# A minibinder on the helix and loops of a C-type lectin domain

The surface covered by this binder consists of a helical stretch and the loops beside it, where aromatic and aliphatic side chains mingle with histidines and other polar groups. It belongs to a C-type lectin domain-containing protein from the fish group Percomorphaceae. The binder, an 84-residue miniprotein, meets it mainly with four β-strands. Every structure and binding effect described here is computed, not measured.

Target sequence: PIDYTLEFFSNCLTSRAASCPSGWTAYNGRCFLYVPTEMTWADAEKNCLYHGGNLASVHSFEEHHVIQSMILKLTHAYPLTWIGGSDAQQEGTWFWSDGTAFRLQYWAPGQPNNLGSGQHCLLMNFGDHHCSYRKASVCAKKQ

Starting binder sequence: NELIELIKAALKSRFPGINVEDYEFTIKKLIEEEVIDEEDDDGKKLKVLWLEVELKNKKTGKKFKLLVTIVNGKVIMILIFAEQ

Backbone model:
């Protein structure tokens, strides 16, 4: 019984540490899922919460590449796609819905620039849109 | 270099007012992928380049980074990041 117990725990730990559910793309300790159903930003976040995650945060070139490559392989296009950034809590102040630090800046050539005024939400191309528009989305969760 | 000239042209088109010759361009990272549409009877490929490009302002020395996506020789996305 002890060997059975150790084998069970080992398999559970390895499975949790090594894999994402079917249909999700693994990268750097997270799983990503493209959701083609078009929804408002808020509905997309609720959908990701239902899947045990959030709309995806993006923190590096490599992370952006992995997610965008996933979308390109699935759609053969560059659809406008929600990720987890929003300034709905305070206009002009951006947060990731998963609570991780928001360190990215948009920059217009010739001058630093803030994201647009009003309550906006973030797309995968780091453009912003009014959060009520319906778009596909990317969910992320920890492995 | 041909990739840098493509990027300069795309920057001019998408960001009026930029003077690309004010900047020194350095490709810091390049990833190449091929994407094949299995539903396409032609078997056509999308040759995708993902680039991280550093721009240094020649006068001020300030640096910022671009993420650039090139598909079949055309720039389809530029994302601009400014480091603090």
């Amino acid at each position: 019984p002890i060997d059975y117990t150790l084998e069970f725990f080992s398999n559970c730990l390895t499975s949790r540490a090594a894999s994402c559910p079917s249909g999700w793309t693994a990268y750097n300790g997270r799983c990503f899922l493209y959701v083609p159903t078009e929804m408002t930003w808020a509905d997309a976040e609720k959908n990701c919460l239902y899947h045990g995650g959030n709309l995806a945060s993006v923190h590096s070139f490599e992370e952006h590449h992995v997610i965008q490559s996933m979308i390109l392989k699935l759609t053969h296009a560059y659809p406008l796609t929600w990720i987890g950034g929003s300034d709905a809590q305070q206009e002009g102040t951006w947060f990731w819905s998963d609570g991780t630090a928001f360190r990215l800046q948009y920059w217009a050539p010739g001058q630093p620039n803030n994201l647009g005024s009003g309550q906006h939400c973030l797309l995968m191309n780091f453009g912003d849109h009014h959060c009520s528009y319906r778009k596909a989305s990317v969910c992320a969760k920890k492995q | 270099n041909e990739l840098i000239e493509l990027i300069k042209a795309a920057l001019k088109s998408r960001f009026p007012g930029i003077n690309v010759e004010d900047y020194e361009f350095t490709i810091k990272k390049l990833i190449e992928e091929e994407v094949i549409d299995e539903e396409d009877d032609d078997g056509k490929k999308l040759k995708v380049l993902w680039l991280e490009v550093e721009l240094k302002n020649k006068k001020t020395g300030k640096k910022f980074k671009l993420l650039v996506t090139i598909v079949n020789g055309k720039v389809i996305m530029i994302l601009i990041f400014a480091e603090q």

Each design makes one change to the parent sequence, meaning the best binder found up to that point.

## D37A

Against the target, the D37A variant is predicted to perform on par with the parent sequence. The binder's loop aspartate rests against target H76, whereas alanine makes no lasting contact. That contact therefore seems to contribute little, and the parent stays as it is.

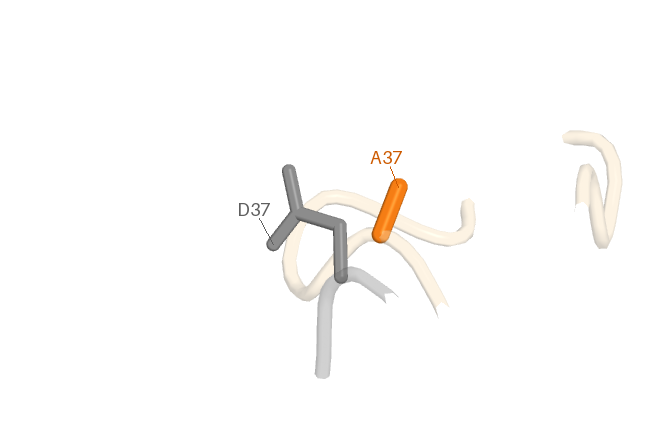
D37A, with the old binder laid onto the new pose and no target residue near enough to draw; close-ups show the old side chain in gray, the new in orange and target residues in blue. These views use one predicted model apiece and draw its polar contacts as dashes; the description keeps to bonds found in a majority of the models.

## L79E

Per the model, binding after L79E moves downward. The leucine, on the binder's fourth strand, lies against target N125 and F126, and the glutamate variant finds no reliable pose. A carboxylate is costly to strip of water, which probably makes it a poor substitute here.

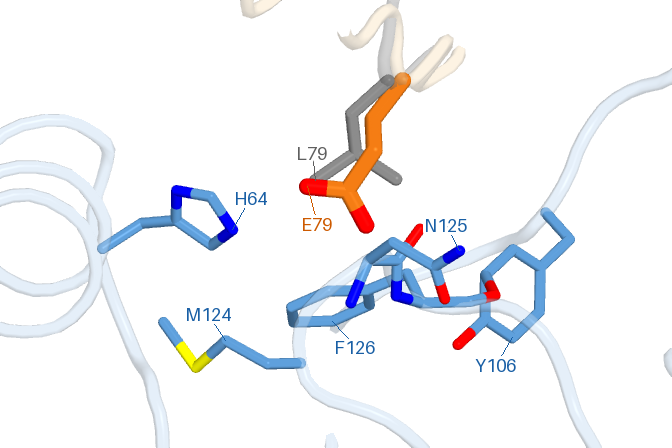
L79E laid onto the parent's pose, near target H64, Y106, M124, N125 and F126.

## W50F

For binding to the target, W50F is predicted to be beneficial. Tryptophan on the second strand lies over target H65, Q68 and S69 and hydrogen-bonds to H65. Phenylalanine gives up that bond, keeps the packing and adds target F61, while binder E33 gains contact with target H65. The smaller ring apparently fits the helix better. W50F enters the parent sequence.

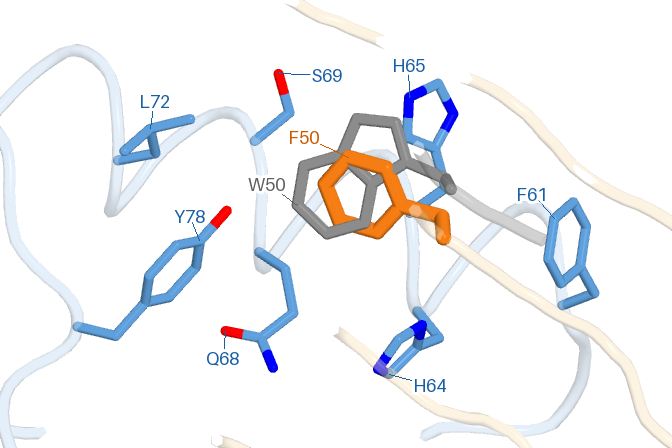
W50F among target F61, H64, H65, Q68, S69, L72 and Y78.

## I31N

Were the binder to take on I31N, the predicted result would be a large loss of binding. Isoleucine on the first strand covers the rings of target F61 and H65, and with asparagine no convincing pose emerges. A polar amide likely cannot replace that hydrocarbon surface.

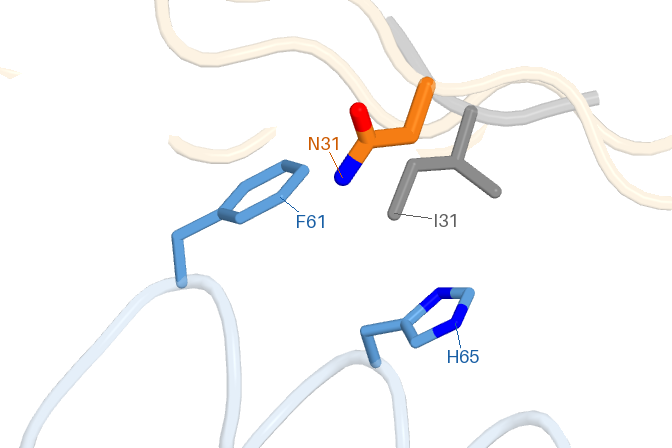
I31N beside target F61 and H65.

## V35I

The V35I variant is computed to perform far better than the parent sequence. Valine on the first strand touches target L72; isoleucine, one carbon larger, also reaches K73. Elsewhere, binder T69, V75 and M77 gain target Q68, F126 and M124, respectively, although binder F15 and I18 leave target A108 and P109. The added bulk may fill a gap and reseat the sheet. V35I is carried forward.

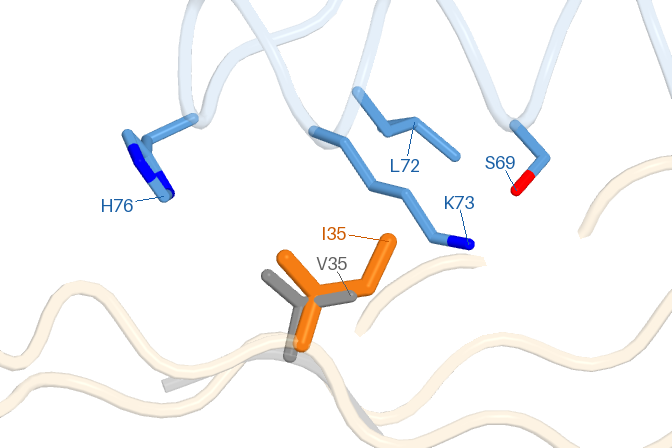
V35I with target S69, L72, K73 and H76.

## E52H

Modelled binding after E52H moves sharply downward. Histidine touches target F61 just as the second-strand glutamate does, but the pose shifts. Binder T69 loses its hydrogen bond to target H64, and binder R14 leaves target F126. The local contact alone does not explain this.

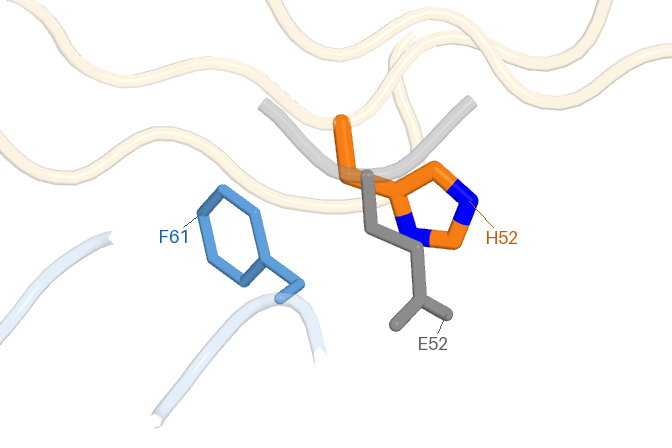
E52H next to target F61.

## E52V

E52V is predicted to be very harmful to binding. Valine also keeps the contact with target F61, yet the binder again moves, losing the same hydrogen bond and the contact between its F50 and target F61. Since neither a ring nor a small hydrophobe serves, glutamate's charge or shape may help hold the pose.

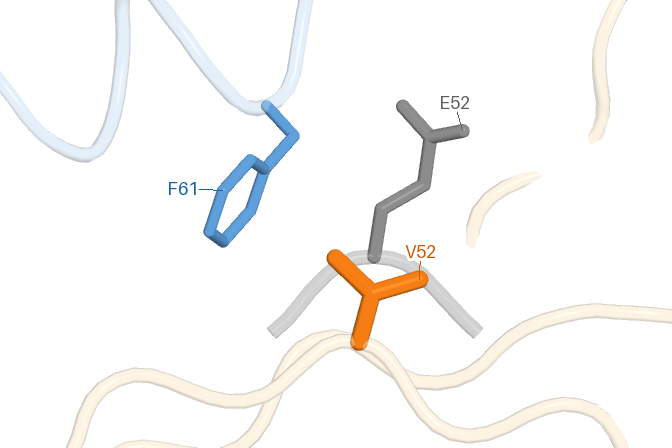
E52V next to target F61.

## L79E with F50 and I35 in the binder

Were the present parent to take on L79E, a severe loss of binding would be expected. The leucine now nestles among target V58, H64 and L104, and glutamate again yields no trustworthy pose. Its poor showing in both settings suggests that this position needs a nonpolar side chain.

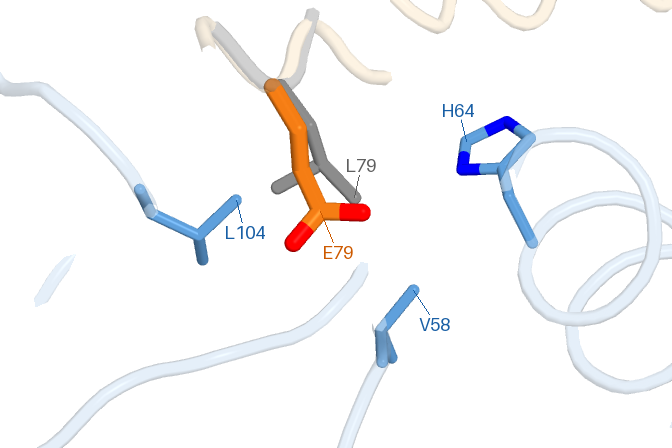
L79E laid onto the parent's pose, near target V58, H64 and L104.

## V48W

Against the target, the V48W variant performs far worse than the parent sequence in the prediction. Valine on the second strand meets target L72, and tryptophan extends to A77 and Y78 as well. However, binder F50 loses target S69, and binder R14 and V75 lose target F126. The bulky indole probably props the surfaces apart.

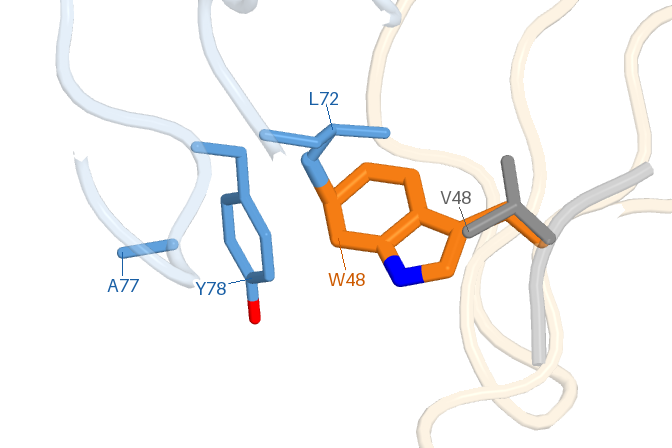
V48W with target L72, A77 and Y78.

## L46F

Per the model, L46F sends binding steeply downward. The second-strand leucine lies against target H76, and phenylalanine adds A77 and Y78. Meanwhile, binder V75 and I78 come away from target F126. A rigid ring at this edge seems to gain local contact at the expense of the wider fit.

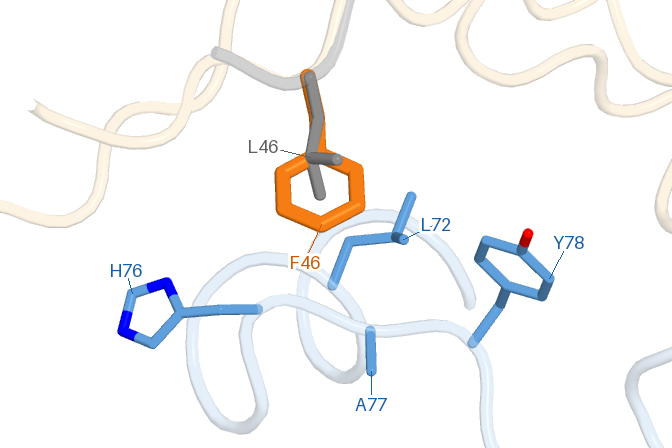
L46F with target L72, H76, A77 and Y78.

## I76L

For binding, I76L is computed to be strongly harmful. On the fourth strand, leucine keeps isoleucine's contact with target Y78 and adds N125, but binder T69 loses target H64 and Q68, and binder R14 loses target F126. The two side chains are isomers, so shape is the likely cause.

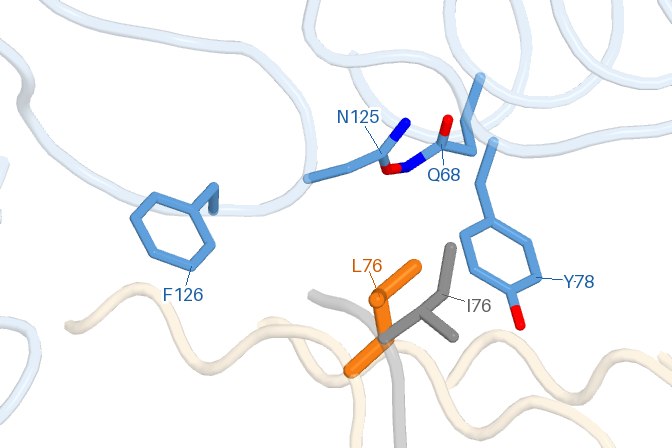
I76L with target Q68, Y78, N125 and F126.

## F50G

Should the binder take on F50G, the model expects a large loss of binding. Phenylalanine spans target F61, H65, Q68 and S69, whereas glycine only grazes F61 and H65, and the pose shifts. Removing the ring presumably leaves a cavity and may loosen the strand. Although phenylalanine improves on the larger tryptophan, the site evidently still needs filling.

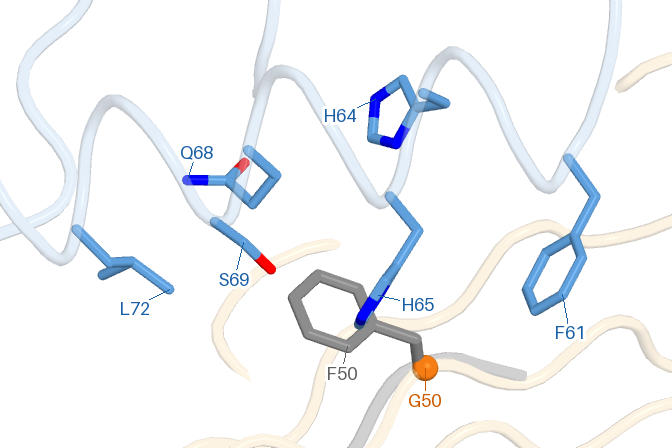
F50G among target F61, H64, H65, Q68, S69 and L72.

## V75T

The V75T variant is predicted to perform much worse than the parent sequence. Valine on the fourth strand touches target F126. Threonine, similar in shape but with a hydroxyl replacing a methyl, holds no steady contact, and binder L79 also loses target V58. Added polarity may disturb the seating of this strand.

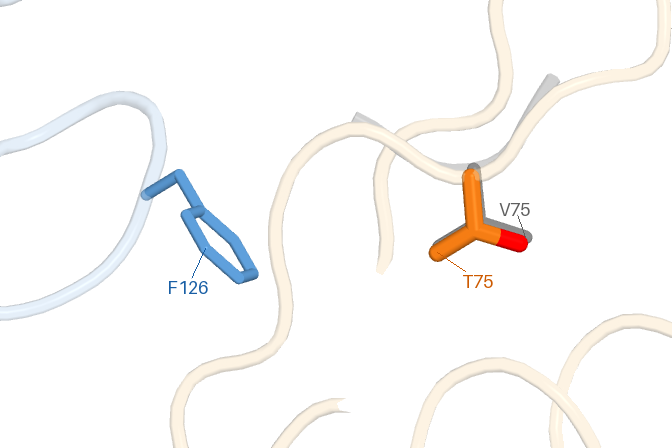
V75T near target F126.

## L67D

Computed binding after L67D moves upward. Leucine on the third strand lies against target F61 and H64. Aspartate keeps both contacts and adds a hydrogen bond to the backbone of F61, which plausibly repays the cost of placing a charge there. Binder F15, F50 and F81 gain target F126, L72 and V58, respectively. Binder V75 loses target F126, so that contact is apparently dispensable in itself. L67D joins the parent sequence.

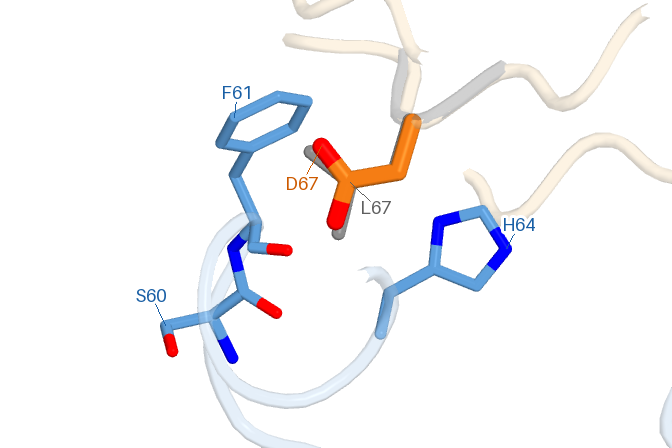
L67D with target S60, F61 and H64.

## E33S

For binding to the target, E33S is predicted to be very damaging. Glutamate on the first strand hydrogen-bonds to target H65 and S69, while serine scarcely reaches H65. The pose shifts, drawing binder R14 and F15 off target F126. Serine is polar too, but seems too short to bridge the gap.

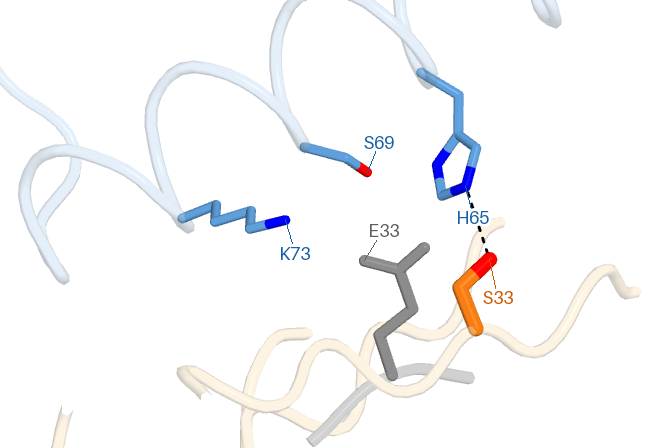
E33S with target H65, S69 and K73.

## L46Y

With L46Y, the predicted result would be a major loss of binding. The leucine still rests on target H76, and the tyrosine variant has no dependable pose. Together with L46F, this suggests that an aromatic ring fits poorly here, with or without a hydroxyl.

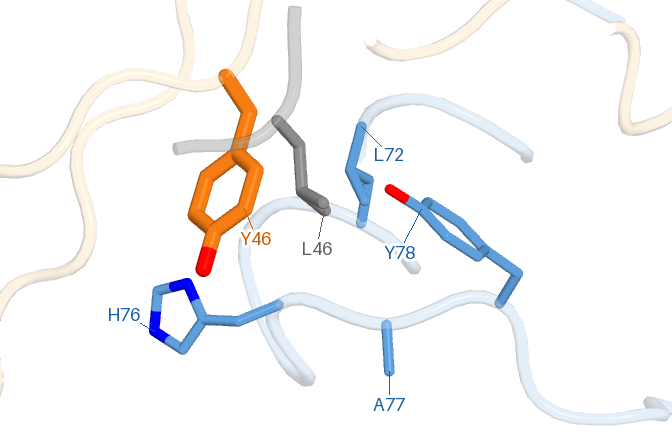
L46Y with target L72, H76, A77 and Y78.

## I80M

In the model, the I80M variant performs worse than the parent sequence. Isoleucine on the fourth strand touches target W107, and its backbone hydrogen-bonds to that of target Q105. Methionine keeps the W107 contact but loses the bond. Isoleucine's β-branch, which favors an extended backbone, may be what holds the strand in position.

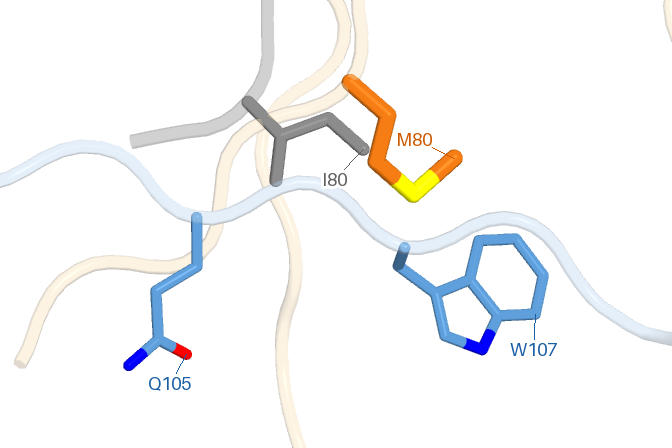
I80M with target Q105 and W107.

## I31S

Relative to the parent sequence, predicted binding after I31S falls steeply. Serine loses isoleucine's hold on target F61 and H65, and the binder shifts. A new salt bridge from binder E33 to target K73 does not make up the difference. As with asparagine, the missing nonpolar bulk is the likely reason.

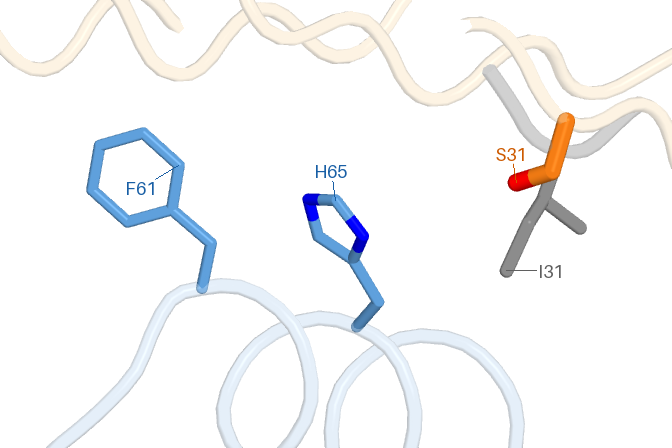
I31S beside target F61 and H65.

## I76L with D67 in the binder

In this setting, I76L is predicted to be very harmful. The isoleucine now both touches target Y78 and forms a backbone-to-backbone hydrogen bond with target F126. Leucine retains only the Y78 contact, and the pose shifts. The outcomes in both parents point to a need for isoleucine's β-branched shape.

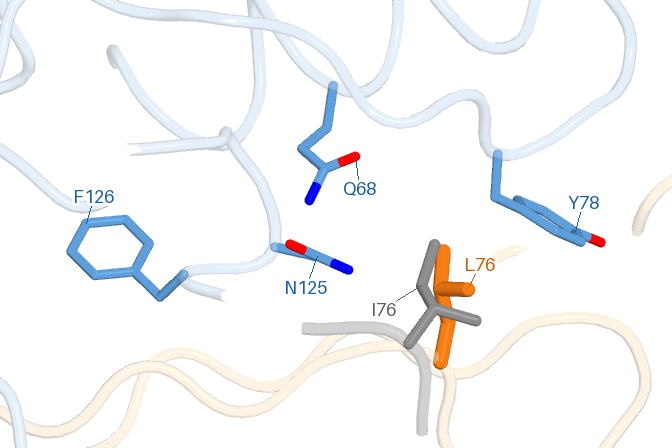
I76L in the D67 binder, with target Q68, Y78, N125 and F126.

## The resulting binder

The best design overall carries V35I+W50F+L67D. It is predicted to bind far better than the starting sequence, with a confidently modelled interface.

Final binder sequence: NELIELIKAALKSRFPGINVEDYEFTIKKLIEEEIIDEEDDDGKKLKVLFLEVELKNKKTGKKFKLDVTIVNGKVIMILIFAEQ

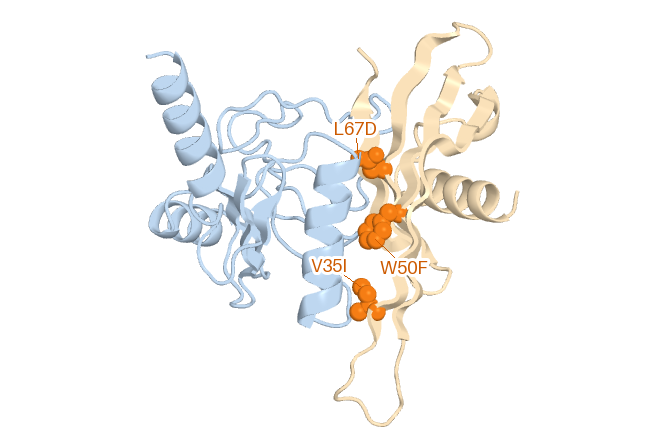
The final complex, with the target in pale blue, the binder in pale orange and side chains that differ from the start as orange spheres.

## What this target wants from a binder

Along the target's helical face, from F61 to K73, the predictions favor closely fitted nonpolar side chains: isoleucine at binder positions 31 and 35 and phenylalanine at 50. Polar groups are favored where they reach a partner, as binder E33 does with target H65 and S69, and binder D67 with the backbone of target F61. Binder E52 is also best retained, although its role is unclear.

Against the target's loops, the predictions favor a nonpolar fourth strand on the binder, with valine at 75, leucine at 79 and isoleucine at 76 and 80. These isoleucines pack against target Y78 and W107 while their backbones bond to target F126 and Q105.

The predictions disfavor aromatic rings at binder positions 46 and 48, polar replacements at 31, 75 and 79, glycine at 50, a short side chain at 33, and loss of β-branching at 76 or 80. Binder position 37 tolerates alanine. Throughout, extra local contact appears to help only when the rest of the sheet stays well seated on the target.